Side-chain variants of a minibinder against 2-isopropylmalate synthase

The target is cyanobacterial 2-isopropylmalate synthase, an enzyme of leucine biosynthesis. Its sequence, which may cover just one domain, is: MQATSLKSKVIIFDTTLRDSELMAGVKFDTQQKMQLAQMLAALGVDVIEAGYPGFFRKDYDALYMISKQIKETIICGLASSKPDEIVDVALAIKPALRGRIHIYTPFKHQKESGALATDLEVIQESIKLARTYRDDIEWSAFDALNLEADNLCRVVETAIKSGATTINIPDTFGEASPETFVKQLDRLIQRVPNIDQATISVHCHNDRGLAIANSIAALNVGVRQIECTINGLGARKGNADLVAVVQSIAEHSQFYTDIDATGLPDASTLVHQMTGIKLA

The site combines aromatic and aliphatic side chains with charged ones, drawn from loops, helices and strands. A 68-residue minibinder faces it with its first and third helices and its C-terminal tail, and starts from this sequence: GRIQSPEELYDFIEDLFQRFAKLYAKPGVTLEQLRNAHLDLLRERGLSEDSPQLEEVFKSIVEFINAF

The predicted pose of the binder on its target:
Amino acid sequence: MQATSLKSKVIIFDTTLRDSELMAGVKFDTQQKMQLAQMLAALGVDVIEAGYPGFFRKDYDALYMISKQIKETIICGLASSKPDEIVDVALAIKPALRGRIHIYTPFKHQKESGALATDLEVIQESIKLARTYRDDIEWSAFDALNLEADNLCRVVETAIKSGATTINIPDTFGEASPETFVKQLDRLIQRVPNIDQATISVHCHNDRGLAIANSIAALNVGVRQIECTINGLGARKGNADLVAVVQSIAEHSQFYTDIDATGLPDASTLVHQMTGIKLA
Amino acid sequence: GRIQSPEELYDFIEDLFQRFAKLYAKPGVTLEQLRNAHLDLLRERGLSEDSPQLEEVFKSIVEFINAF
């Protein structure tokens, strides 16, 4: 009897064009963003997060141009839960054949009686607004690993019920270890009743040098999207390096990506040439 | 002084963001450091230190940088 060869796809979400600019000295003009987006699409990246137009007006133009030119890759823009920002993303990615609106929600009253209800309403209203424009909605829990566990479950359940199709759990400050991160994710995934209606994503920072290890370990408990950047660029010690993530996934027989591994060195070189920033 | 156009506001936001990004290159960024960078930019541009609009900009940038 031949052993099963069925593998689970891992979605590679690249945020080089948006999150890398949090790193001092990293700033891409519109033409550079277009060139990088074309390279990422050719590489087989599943989702390109190309800007935050509500905060950086130049990102509106970049998202719009990229959305017009790239047809097969999901083009993603970031918004807070503010309605104006959500609308800005929706308009910026309007030309895209495949578009995603990515929303994050900062929580004001995580531990006070009645205060979570207000946060839940913001989550509901922001996601429902985004759904009037696009079917593909990603939602990120602000500072998720420091949120009380029952509250995290409630906000995730609400986001999915409201129409989020991807739930992103960041390790915002890069403090997690693989063991603690996996335990927190596993408990969340087991406790949220509607969790199977969404893809679960992680976004790991590298402050302890564990961004890649944490991202890969998350796959063992049902995570299927990894957010990363070329060369690991990002705030402080950066994000999970896309090249290293893809190479590590290739070493695990139960998972695969659509990334063309032969293009990985050229991708790293292009970003290095544009930024002058070497791998950490 | 005050912001007189949307273009001036976006330029202020971009500049303040870059100053914060430089601070976040090191661990242990404090609110005092962020406030001092904000005040420095306000003074450099002759802008009021008592503007509700620019206070909301400060808070929004801090919130965004700490979201991921």

All structures and binding outcomes here come from computational prediction, and none is measured. Each mutant is compared with the parent, meaning the best design so far.

1. Is predicted binding preserved, improved or reduced by F17N? Improved. In the binder's first helix, F17 rests against target E21, L22 and F56, while asparagine keeps only F56. Elsewhere, binder I13 reaches target F56, binder F64 reaches target R18, and binder E56 forms a salt bridge with target K82. The smaller residue may let the helices settle more favorably. This mutant becomes the parent.

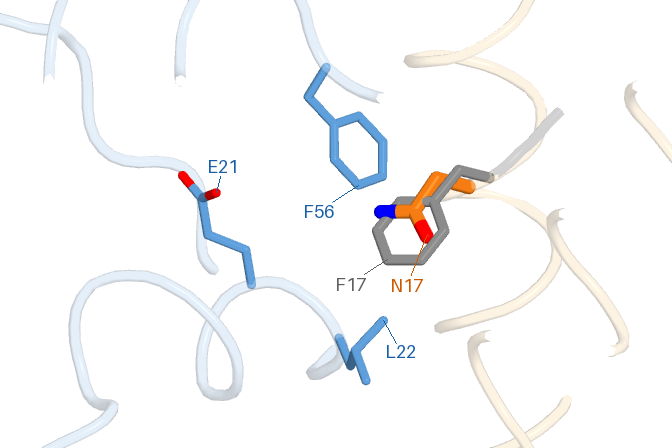
F17N, with the old side chain in gray, the new one in orange, and target E21, L22 and F56 in blue. Throughout, dashed lines are the polar contacts of just the one model drawn; the text goes by what most predictions agree on, which may be fewer bonds.

2. How would you describe the impact of E14R/F64I on binding? Strongly negative, most likely, with no reliable pose predicted. In the parent, E14 pairs with target K27, and F64, on the third helix, sits among target R18, L22, Y52, F56, L78 and Y104. Arginine could repel the lysine and isoleucine could underfill the pocket, but the two effects cannot be separated.

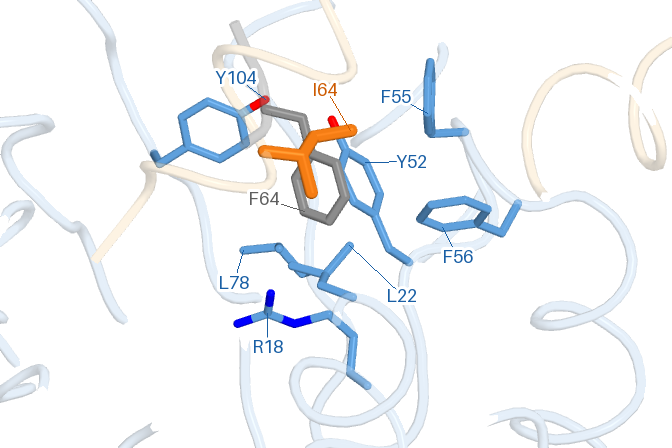
F64I among target R18, L22, Y52, F55, F56, L78 and Y104.

3. Where does Y24E stand relative to the parent in predicted binding? Far behind, with no dependable placement on the target. Y24, in the binder's first helix, only grazes target R236, so its contacts do not explain the loss. Perhaps the ring supports the binder's own fold.

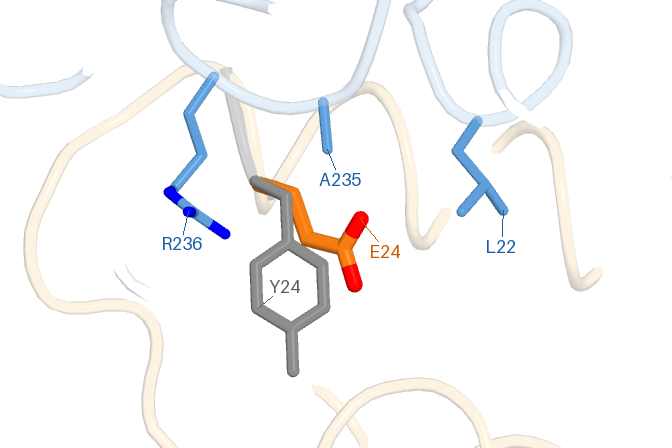
Y24E laid onto the parent's pose, beside target L22, A235 and R236.

4. Does E7Y/F68N preserve, improve or reduce modelled binding? It reduces it greatly, leaving the pose uncertain. The parent's E7, in the first helix, forms a salt bridge with target R57, and its terminal F68 nestles among target R18, L78, H102, Y104, S140 and H203. Tyrosine lacks the charge and asparagine lacks the broad nonpolar ring, so either mutation, or both, could be responsible.

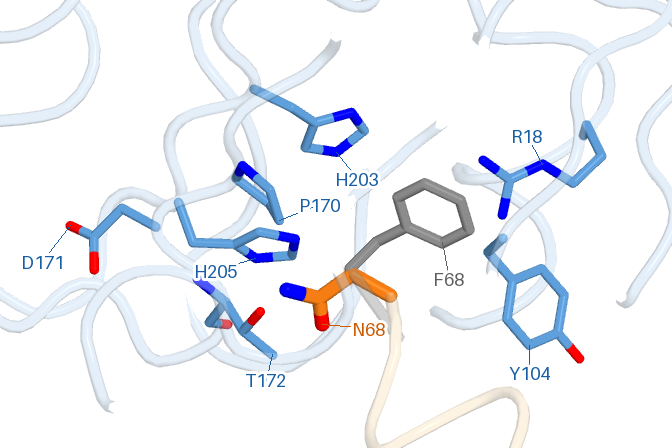
F68N laid onto the parent's pose, near target R18, Y104, P170, H203 and H205.

5. What effect would you expect Y10F/A21G to have on binding? A strongly negative one, as the prediction yields no convincing complex. Along the parent's first helix, Y10 leans on target R57 and A21 on target A24. Phenylalanine removes a hydroxyl, while glycine removes a methyl group and tends to loosen helices. We cannot tell which matters more.

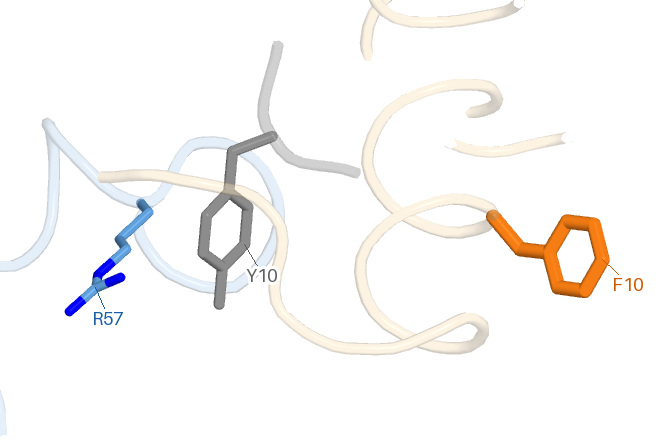
Y10F laid onto the parent's pose, next to target R57.

6. Where would you place E14D against the parent? About level in predicted binding. Aspartate is one carbon shorter than glutamate but keeps the salt bridge to target K27, which suggests that either acid can serve here. The parent keeps E14.

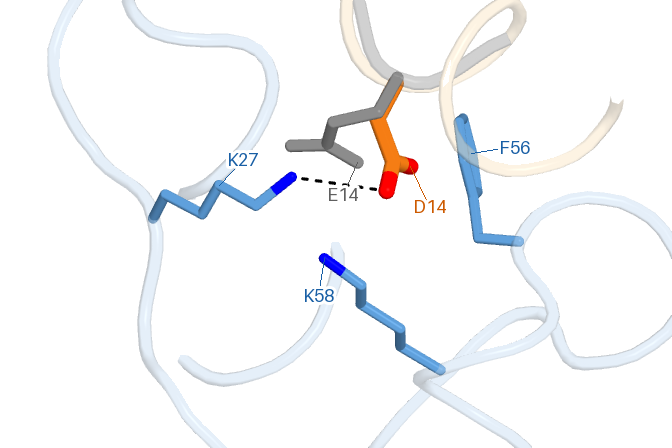
E14D with target K27, F56 and K58.

7. Is computed binding preserved, improved or reduced following F64W? Reduced. Tryptophan retains phenylalanine's contacts with target L22, Y52, F56 and Y104 but loses R18 and L78. The larger double ring probably cannot seat itself as well in this pocket, and the mutation is dropped.

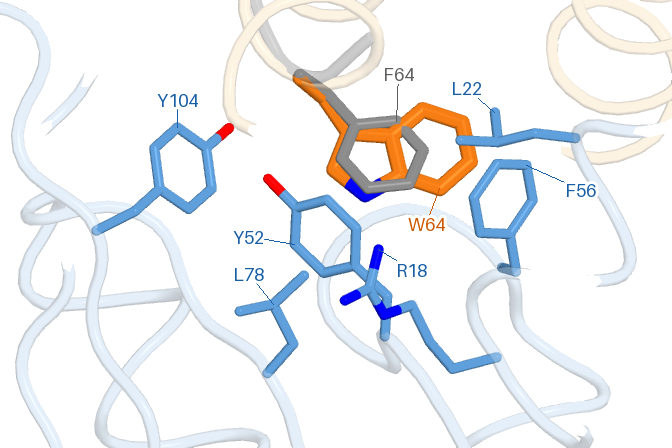
F64W among target R18, L22, Y52, F56, L78 and Y104.

8. How would you describe the impact of I61M? Positive, according to the prediction. From the third helix, isoleucine touches target F55, whereas methionine reaches both F55 and F56. A longer, flexible side chain plausibly fits these rings better. Binder N17 also gains a hydrogen bond to the backbone of target E21, and I61M joins F17N in the parent.

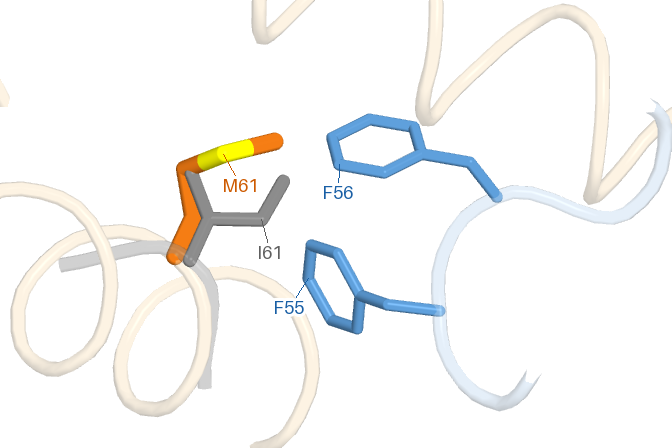
I61M beside target F55 and F56.

9. Can you tell where A21R stands in modelled binding? Far behind the parent, without a trustworthy pose. The binder's small A21 lies against target M23 and A24, and there is probably too little room beside that loop for a long, charged side chain.

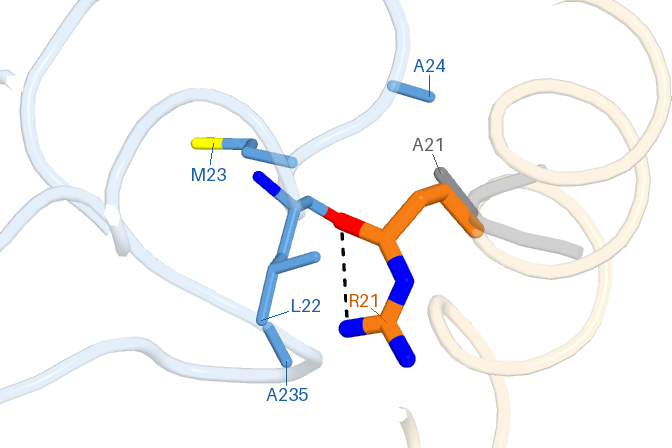
A21R with target L22, M23, A24 and A235.

10. Does N66V preserve, improve or reduce predicted binding? It reduces it. At the end of the third helix, valine touches target F142 and F173 just as asparagine does, yet binder A21 loses target M23 and binder F68 loses target H203. The branched side chain may shift the helix end and, with it, the binder's seating. N66 stays.

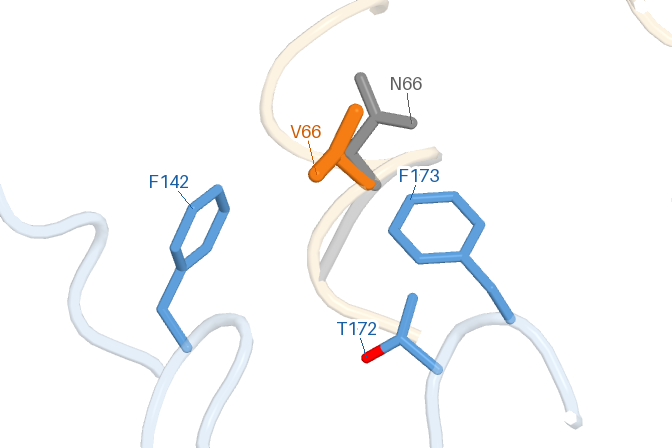
N66V near target F142, T172 and F173.

11. What is the expected impact of F64Y/I65F on binding? Positive, most likely. Binder Y64 keeps the ring's contacts with target L22, Y52, F56, L78 and Y104, and adds packing and a hydrogen bond with target R18. Next door, F65 rests on target L22, which isoleucine only brushes, while binder Y24 loses touch with target R236. A hydroxyl seems suited to the pocket's polar edge, though neither mutation can take the credit alone. Both pass into the parent.

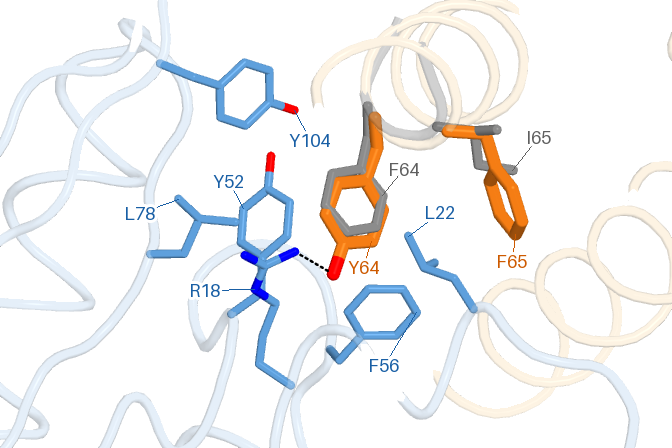
F64Y/I65F among target R18, L22, Y52, F56, L78 and Y104.

12. Where does K22E/E63D stand relative to this parent? Level with it, by prediction. Binder position 22, in the first helix, hardly reaches target A24 with either charge. On the third helix, D63 keeps the contact with target P106 and adds a salt bridge to target K108, while the backbone of binder A67 gains a hydrogen bond to target T172. Such polar contacts may only repay the cost of shedding water, and neither mutation is kept.

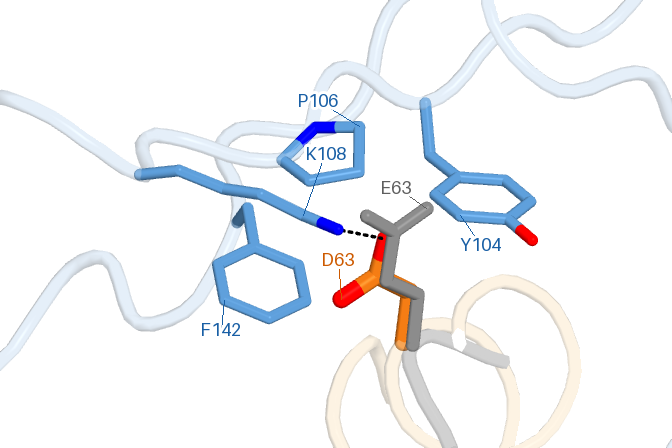
E63D with target Y104, P106, K108 and F142.

13. Is modelled binding preserved, improved or reduced by K22I/E63I? Preserved. Binder I22 still only skims target A24, while I63 touches target F142 as well as P106, and binder E14 adds packing against target K27. The extra contacts bring no clear benefit, so both positions appear tolerant and the parent is unchanged.

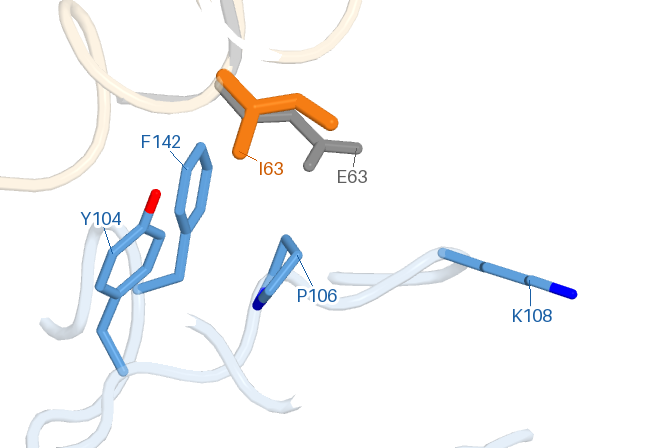
E63I with target Y104, P106, K108 and F142.

14. How would you describe the predicted impact of F65H? Negligible, most likely. Histidine lies against target L22 as phenylalanine does, suggesting that a more polar ring can cover this patch too. The parent retains F65.

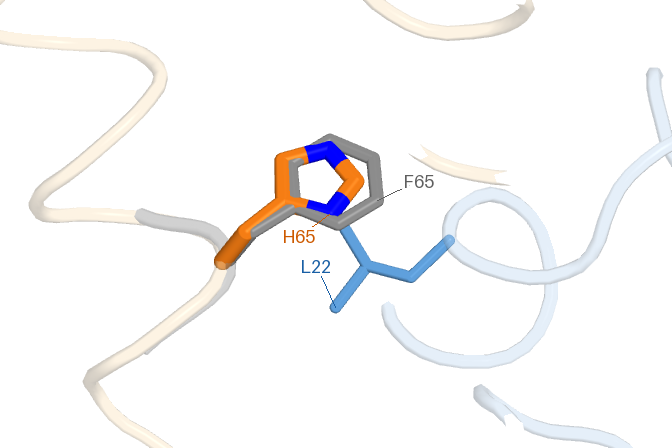
F65H beside target L22.

15. Where would you rank F65W in computed binding? Level with the parent. Tryptophan keeps target L22 and extends to A235, and binder Y24 regains target R236, but binder N17 loses its hydrogen bond to target E21. These changes may offset one another, and F65 again stays.

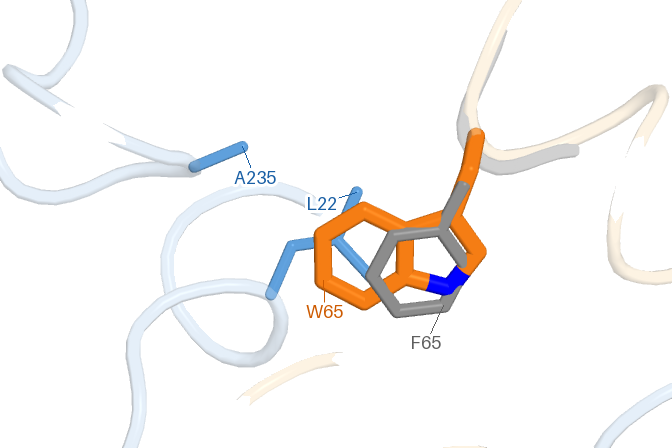
F65W beside target L22 and A235.

16. Does Y64M preserve, improve or reduce predicted binding? It reduces it. Methionine touches target L22, Y52, F55 and F56, but gives up L78, Y104 and R18, including the hydrogen bond. Binder M61 also loses target F56. A flexible chain seems unable to span this pocket as the flat ring does.

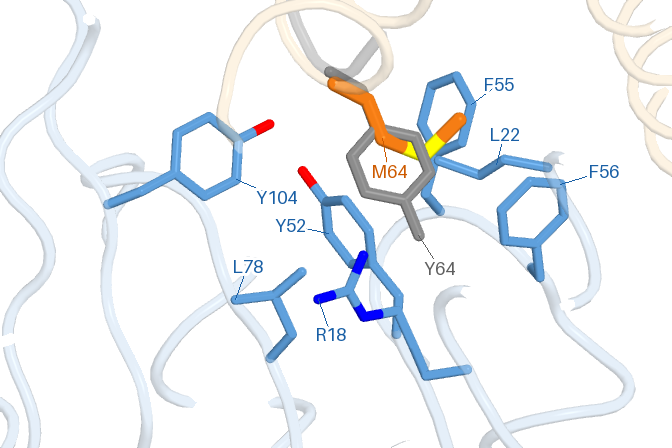
Y64M among target R18, L22, Y52, F55, F56, L78 and Y104.

The best design in the series is mutant 11, which carries F17N/I61M/F64Y/I65F. It ranks far above the start in predicted binding, and its interface is modelled with confidence. Its sequence is: GRIQSPEELYDFIEDLNQRFAKLYAKPGVTLEQLRNAHLDLLRERGLSEDSPQLEEVFKSMVEYFNAF

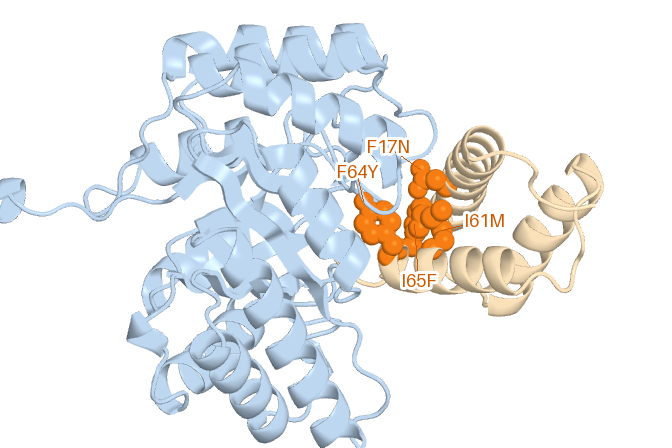
The final complex, with the target in pale blue, the binder in pale orange, and the side chains of F17N/I61M/F64Y/I65F as orange spheres.

What, then, does this target want from a binder? The predictions favor a single aromatic ring at binder position 64, in the pocket lined by target L22, Y52, F56, L78 and Y104. The best design uses tyrosine, hydrogen-bonded to target R18, beside a ring at binder position 65, where phenylalanine, histidine and tryptophan fare alike. Near target F56, methionine is favored over isoleucine at binder position 61, and asparagine over phenylalanine at 17. The best design also keeps an acid at 14 facing target K27, and F68 against the target's strands, although the apparent need for each rests on double mutants.

Binder positions 22 and 63 accept varied chemistry. The predictions favor keeping alanine at 21, tyrosine at 24 and asparagine at 66, and avoiding arginine at 21, glutamate at 24, valine at 66, and tryptophan or methionine at 64.